The target was a DUF2789 domain-containing protein from Gammaproteobacteria.

Target sequence: MLGDIEYNINELFKQLGLECSDEAVDTFIKANQLPEEVKLVEAPFWTEQQRAFLKEEYKLDAVWTGPIDELNSRLHSDNMQN

Starting antibody Fv, with heavy (HC) and light (LC) chains each numbered sequentially: VH: QVQLLESGAELARPGASVKLSCKASGYSFTYFEMQWVRQRPGQGLEWIGAIYVFNGDTRYSQKFKGKATLTADTSSSTASMQLSSLASEDSAVYYCARGWAKMDYWGQGTSVTVSS VL: DIQMTQSPSSLSASLGGKVTITCKANQDIKKILAWYQHKPGKGPRLLIYYASRLGSGISSRFSGSGSGRDYSFSISNLEPEDAATYYCLQLREPPYTFGGGTKLEIK

Modelled complex:
Amino acid sequence: MLGDIEYNINELFKQLGLECSDEAVDTFIKANQLPEEVKLVEAPFWTEQQRAFLKEEYKLDAVWTGPIDELNSRLHSDNMQN
Amino acid sequence: QVQLLESGAELARPGASVKLSCKASGYSFTYFEMQWVRQRPGQGLEWIGAIYVFNGDTRYSQKFKGKATLTADTSSSTASMQLSSLASEDSAVYYCARGWAKMDYWGQGTSVTVSS
Amino acid sequence: DIQMTQSPSSLSASLGGKVTITCKANQDIKKILAWYQHKPGKGPRLLIYYASRLGSGISSRFSGSGSGRDYSFSISNLEPEDAATYYCLQLREPPYTFGGGTKLEIK
Repeated sequence: MLGDIEYNINELFKQLGLECSDEAVDTFIKANQLPEEVKLVEAPFWTEQQRAFLKEEYKLDAVWTGPIDELNSRLHSDNMQN
Repeated sequence: QVQLLESGAELARPGASVKLSCKASGYSFTYFEMQWVRQRPGQGLEWIGAIYVFNGDTRYSQKFKGKATLTADTSSSTASMQLSSLASEDSAVYYCARGWAKMDYWGQGTSVTVSS
Repeated sequence: DIQMTQSPSSLSASLGGKVTITCKANQDIKKILAWYQHKPGKGPRLLIYYASRLGSGISSRFSGSGSGRDYSFSISNLEPEDAATYYCLQLREPPYTFGGGTKLEIK
């Protein structure tokens, strides 16, 4: 590992072409909570390219797996109110 | 307080173009998509398309490709829709709405009337 | 494209009563469905999102339920201000599509 790139949720957003500041990430997550039935990769707001990236990087058990798991968890956090 | 203020009513001839604007305030403009929806007289609501104002990426309903062009100006927090080659069936009220997975705040609508 | 069939197209109901409106999708939309109230001269108002969650500041007189392809929306204890046209909207995938609308009159 070269160590040149941090593999965190902010950098994941940058890779997805989204605004990636802490505030932008938090706003996106709050605005786009998913029902329990909708998996992260099934969410309606991904472009085809974004969806493909999430699928492929998770499948490869790549360095993005941790940030993707974090994003998935945080996009489903409202379901934990029960 | 989130507000979307749409431009004033338009009267146009067939074949002309109009540009509708939607000025956003009360939130960080680049954090959301802007959606566009219309309602023709006596009809229901139709989705036109969306723009992710941060990077300008657009999506359109197939029906409106070539008819509608979505843009945004982040310096003025304004989303715009240009309607080209106007025909009588384009007479409608046009709405902007903020959001991705829900359209939670809407403008008041802009009436476009196309008459010969 | 996902097609939404909304019924009825209109109804009349008495103050204090209850009405139920339905939307059926031609494919599974996984509860990514919203309900809107629309009055002439105003922008639509979000009432329910994700099939059953109340929008911000929305009265619990409004409710929604459903899954898969079949969804319902109800208004209890009808008030005069509830006279409006109501729409469902699927947001499962673009193009996003509305139901045909239900015009509610309060008599």

All structures and effects described here were computational predictions, and none was confirmed by experiment.

## Trial 1: HC p.Phe54Met

HC Phe54, in CDR-H2, lay against target Leu18 and Glu19 before it was changed to methionine. The predicted effect was strongly negative, and the starting antibody remained the working design. The variant could not be placed reliably, so its contacts were unknown. A flexible side chain may have covered this target loop less well than a flat ring.

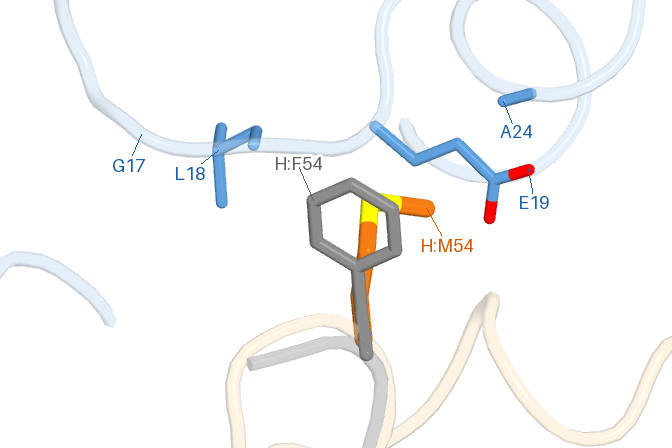
HC p.Phe54Met is overlaid on the earlier pose, with the old side chain in gray, the new in orange, and target Gly17, Leu18, Glu19 and Ala24 in blue. The close-ups each come from a single predicted structure, whose polar contacts are dashed; the text goes by what most predictions agree on, which may be fewer bonds.

## Trial 2: LC p.Leu91Met

Methionine replaced LC Leu91, a CDR-L3 residue that only grazed target Pro44. Predicted binding was essentially unchanged, and leucine stayed. Methionine reached the proline no better. Elsewhere, HC Lys102 gained a hydrogen bond to the target Ala31 backbone and LC Lys31 met target Pro35, without evident benefit.

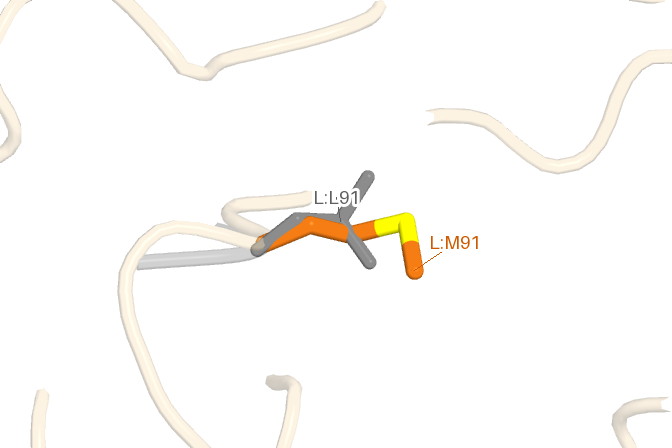
LC p.Leu91Met is shown with no target residue near enough to draw.

## Trial 3: LC p.Tyr50Lys

LC Tyr50, in CDR-L2, rested along target Gln33, Leu34 and Pro35 and hydrogen-bonded to the Gln33 backbone. With lysine there, the variant underperformed badly in silico and was dropped. No dependable pose emerged, but a charged, flexible chain was plausibly a poor substitute for a ring beside leucine and proline.

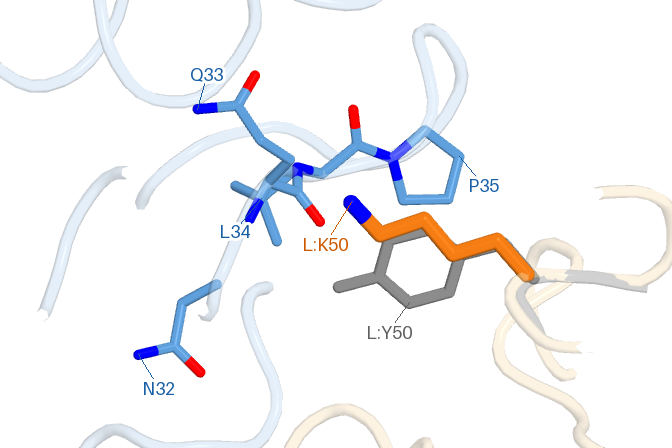
LC p.Tyr50Lys is overlaid on the earlier pose beside target Asn32, Gln33, Leu34 and Pro35.

## Trial 4: HC p.Trp100Pro

Proline replaced HC Trp100 in CDR-H3, which contacted target Phe28, Asn32 and Phe45. Predicted binding was reduced, so tryptophan stayed. Proline still met Asn32 and Phe45 but lost Phe28. New hydrogen bonds from HC Asn55 and HC Arg59 to the target backbone did not compensate, suggesting that this aromatic patch needed the indole's reach. Proline may also have constrained the loop.

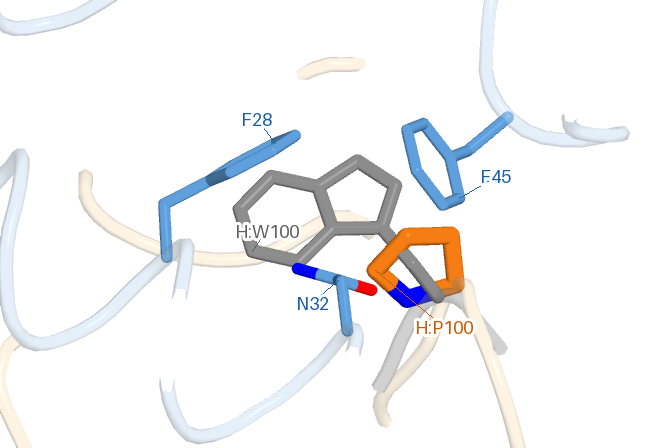
HC p.Trp100Pro is shown with target Phe28, Asn32 and Phe45.

## Trial 5: LC p.Leu91Val

LC Leu91, at the edge of target Pro44, was shortened to valine. Predicted binding was sharply reduced, and the mutation was discarded. The complex could not be modelled with confidence, and leucine's marginal contact did not explain so large a loss. Perhaps the shorter, beta-branched residue supported CDR-L3 poorly.

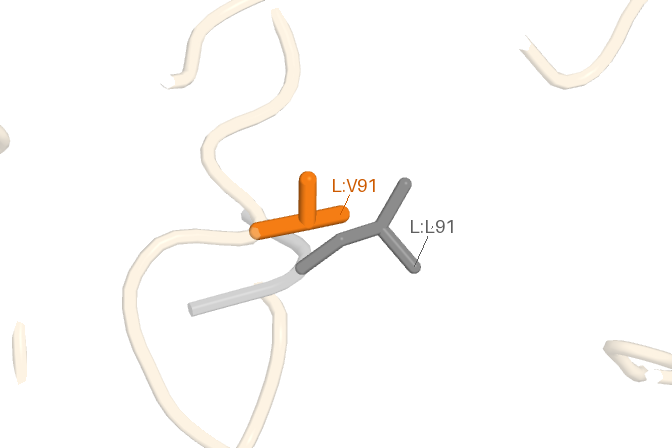
LC p.Leu91Val appears without target residues, none being close enough to draw.

## Trial 6: LC p.Tyr96Gln

LC Tyr96, also in CDR-L3, brushed target Pro44 and was changed to glutamine. The predicted effect was neutral, leaving the working design as it was. Glutamine made no consistent target contact, while HC Asn55 gained a hydrogen bond to the target Gly17 backbone. Tyrosine's light touch had apparently contributed little.

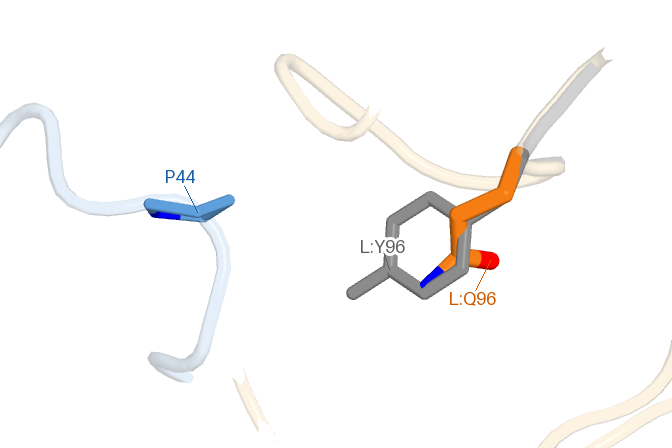
LC p.Tyr96Gln is shown beside target Pro44.

## Trial 7: LC p.Tyr96Trp

The same LC Tyr96, with its faint contact to target Pro44, became tryptophan. This variant outperformed the working design in silico and took its place. The indole settled against Pro44, probably because a larger aromatic face could reach the nonpolar proline ring. The bond from HC Asn55 to target Gly17 appeared again, but it had brought no gain alongside glutamine, making the packing the likelier cause.

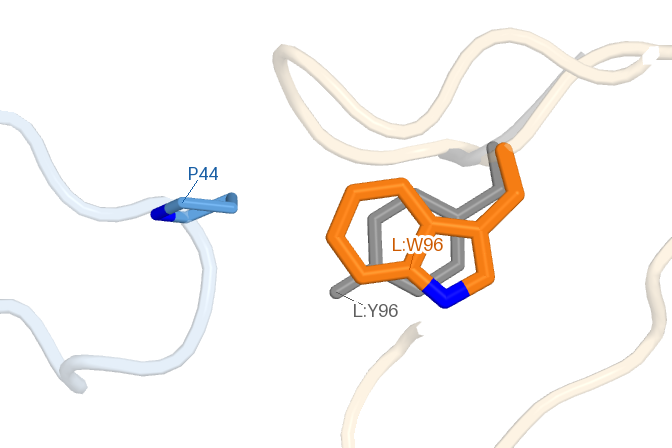
LC p.Tyr96Trp is shown beside target Pro44.

## Trial 8: LC p.Leu91Phe

With LC Trp96 in place, phenylalanine replaced LC Leu91, which still only skimmed target Pro44. The predicted effect was positive, and the mutation joined the working design. Phenylalanine made firm contact with Pro44, as neither leucine nor methionine had. Proline's ring hydrogens interact favorably with aromatic faces, which offered a likely explanation.

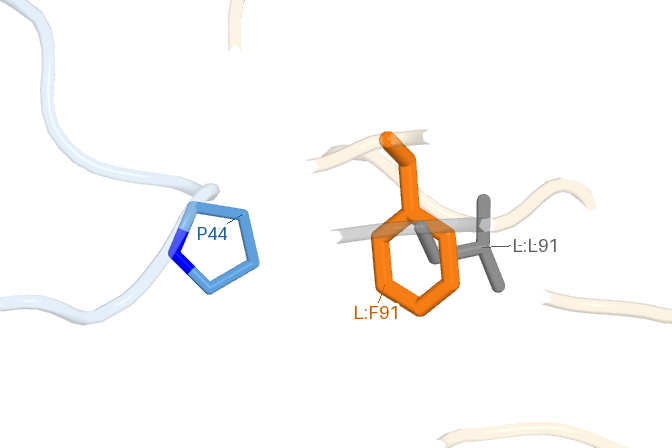
LC p.Leu91Phe is shown with target Pro44.

## Trial 9: HC p.Lys102Trp

In the working design, HC Lys102 of CDR-H3 hydrogen-bonded to the target Ala31 backbone. Changing it to tryptophan left predicted binding about the same, and lysine was retained. Tryptophan lost the bond and made only glancing contact with target Ala31, Asn32 and Gln33. Either the bond was worth little or these weak contacts offset its loss.

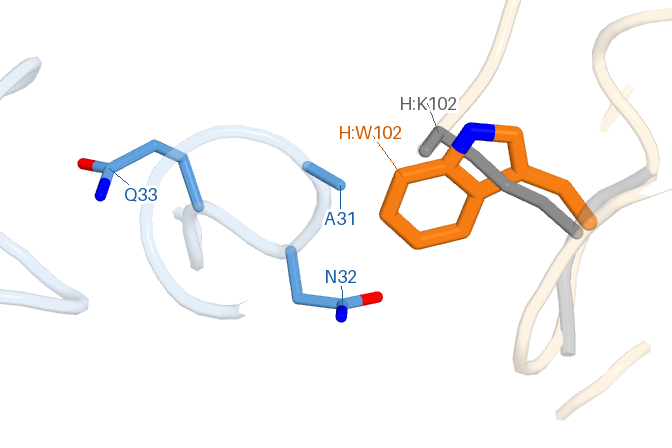
HC p.Lys102Trp is shown with target Ala31, Asn32 and Gln33.

## Trial 10: HC p.Tyr52Phe

HC Tyr52, in CDR-H2, leaned on target Leu18 and hydrogen-bonded to the Glu19 backbone. Phenylalanine in its place underperformed in silico and was not kept. The ring still met Leu18, but the bond was gone. Since the residues differ only by a hydroxyl, that bond was the probable source of tyrosine's advantage.

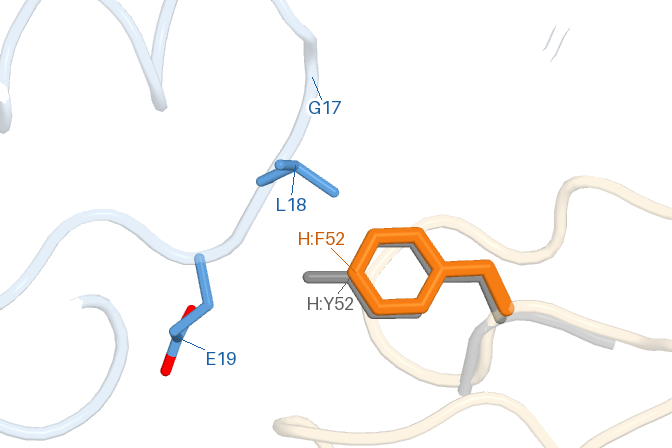
HC p.Tyr52Phe is shown with target Gly17, Leu18 and Glu19.

## Trial 11: HC p.Ala101Leu

HC Ala101 in CDR-H3, by now sitting against target Pro44, was enlarged to leucine. The predicted effect was negative, so alanine stayed. Leucine touched both Pro44 and Phe45 of the target, but HC Phe32 lost contact with target Ala31. The added bulk may have nudged the neighboring part of the interface apart.

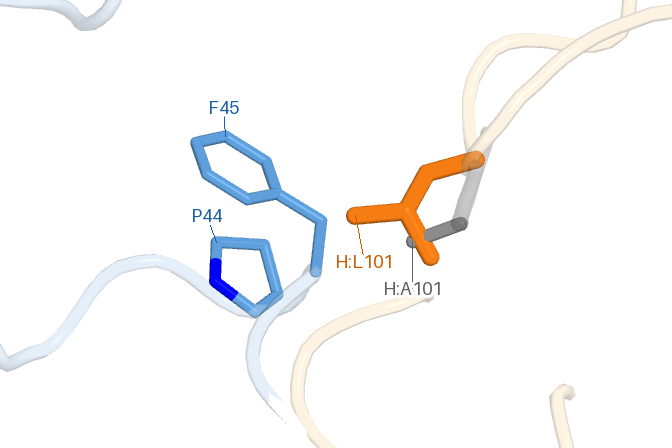
HC p.Ala101Leu is shown beside target Pro44 and Phe45.

## Trial 12: HC p.Phe54Arg

Arginine replaced HC Phe54 over target Leu18 and Glu19. Predicted binding was reduced, and phenylalanine remained. Arginine kept those contacts, formed a salt bridge with Glu19 and hydrogen-bonded to the target Gly17 backbone, while HC Asn55 lost its own bond there. The polar gains probably failed to repay the cost of desolvating and ordering arginine in place of a rigid ring.

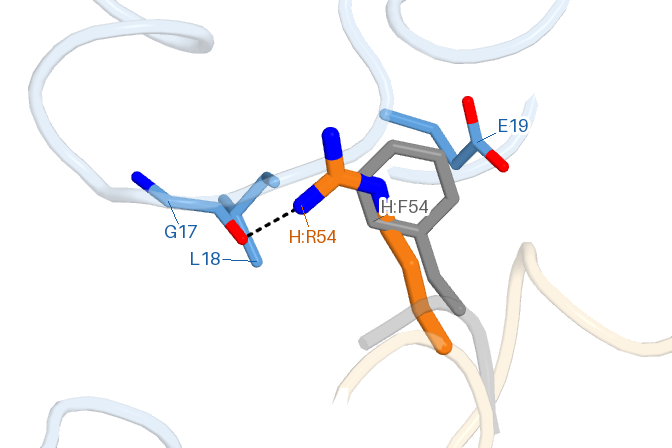
HC p.Phe54Arg is shown with target Gly17, Leu18 and Glu19.

## Trial 13: LC p.Tyr50Phe

LC Tyr50, which at this stage contacted target Leu34 and Pro35 without its earlier bond to Gln33, became phenylalanine. The variant performed comparably in silico and was not adopted. Both contacts survived. Together with the lysine result, this suggested that the ring mattered here and the hydroxyl was dispensable.

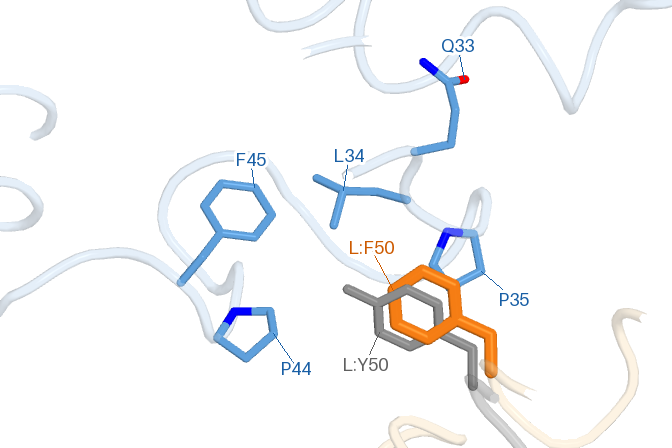
LC p.Tyr50Phe is shown with target Gln33, Leu34, Pro35, Pro44 and Phe45.

## Trial 14: HC p.Tyr52His

Histidine replaced HC Tyr52, the partner of target Leu18 and the Glu19 backbone. The predicted effect was negative, and tyrosine stayed. Like phenylalanine, histidine preserved the Leu18 contact but lost the hydrogen bond. Although it can donate such a bond, it was probably too short to reach this one.

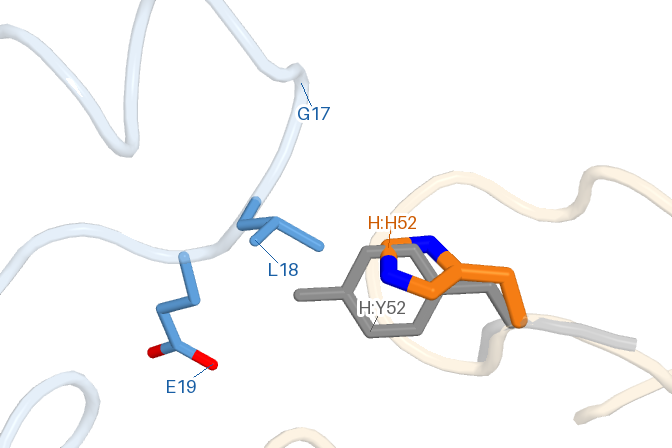
HC p.Tyr52His is shown with target Gly17, Leu18 and Glu19.

## Trial 15: LC p.Arg53Ser

LC Arg53, in CDR-L2, lay against target Pro35 and hydrogen-bonded to target Asn79. With serine there, predicted binding was effectively unchanged, and the working design kept arginine. Serine had no persistent target contact, and LC Tyr50 lost its contact with target Leu34, so these interactions seemed to carry little weight.

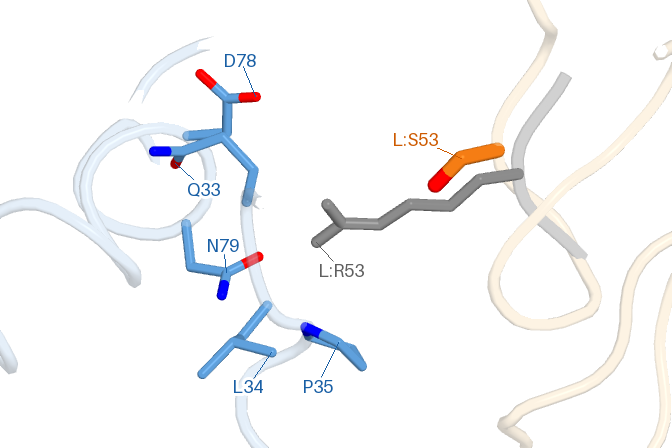
LC p.Arg53Ser is shown with target Gln33, Leu34, Pro35, Asp78 and Asn79.

## Trial 16: HC p.Phe32Leu

HC Phe32, in CDR-H1, spanned Thr27 and Ala31 on a target helix and was changed to leucine. The variant underperformed by a wide margin in silico and was discarded. Leucine held Thr27 but missed Ala31. These residues lie a helical turn apart, and bridging them likely required the longer, broader ring.

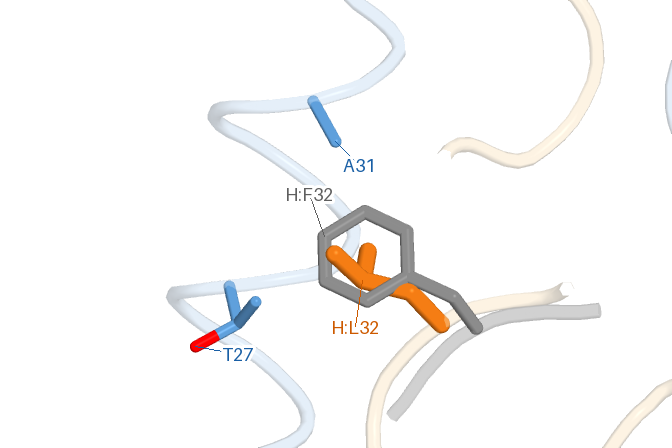
HC p.Phe32Leu is shown beside target Thr27 and Ala31.

## Trial 17: LC p.Phe91Tyr

LC Phe91, seated against target Pro44, was changed to tyrosine. The predicted effect was neutral, and phenylalanine stayed. Tyrosine kept the Pro44 contact, consistent with the aromatic ring doing the work and the hydroxyl adding little.

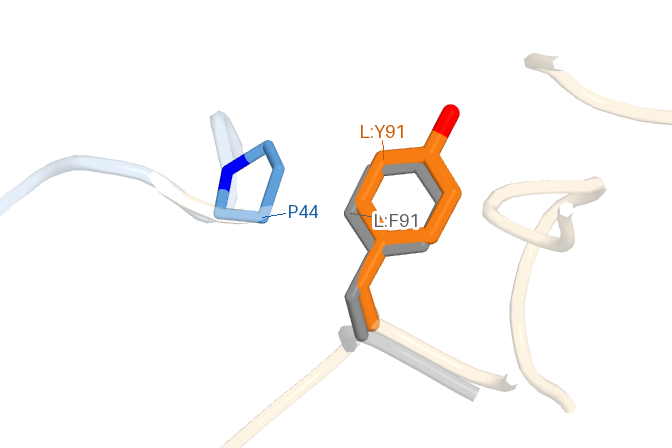
LC p.Phe91Tyr is shown beside target Pro44.

## The final design and the target's preferences

The best design carried LC p.Tyr96Trp and LC p.Leu91Phe. Its interface was modelled confidently, and predicted binding was greatly improved over the start. LC Phe91 lay against target Pro44 in this model, whereas LC Trp96 no longer showed a clear contact, leaving its final role uncertain.

Final sequence: VH: QVQLLESGAELARPGASVKLSCKASGYSFTYFEMQWVRQRPGQGLEWIGAIYVFNGDTRYSQKFKGKATLTADTSSSTASMQLSSLASEDSAVYYCARGWAKMDYWGQGTSVTVSS VL: DIQMTQSPSSLSASLGGKVTITCKANQDIKKILAWYQHKPGKGPRLLIYYASRLGSGISSRFSGSGSGRDYSFSISNLEPEDAATYYCLQFREPPWTFGGGTKLEIK

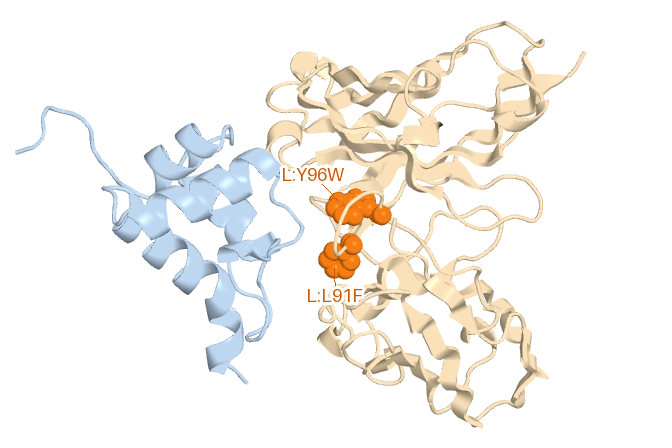
The final complex is shown with the target in pale blue, the binder in pale orange, and the side chains from LC p.Leu91Phe and LC p.Tyr96Trp as orange spheres.

The predictions favored aromatic side chains across the target's nonpolar surfaces. Around target Pro44, that meant phenylalanine or tyrosine at LC 91 and tryptophan at LC 96, with a small alanine at HC 101. Elsewhere they favored HC Phe32 across target Thr27 and Ala31, HC Trp100 reaching target Phe28, HC Phe54 over target Leu18 and Glu19, and tyrosine or phenylalanine at LC 50 beside target Pro35. At HC 52 they preferred tyrosine, whose hydroxyl could reach the target Glu19 backbone.

HC 102 and LC 53 each tolerated the one substitution tried. HC Thr30, HC Tyr31, LC Lys30 and LC Lys31 engaged target glutamates but were never mutated, so their importance remained untested. The predictions argued against exchanging the well-seated rings for nonaromatic residues, even to gain a salt bridge, and against shortening LC 91 or enlarging HC 101.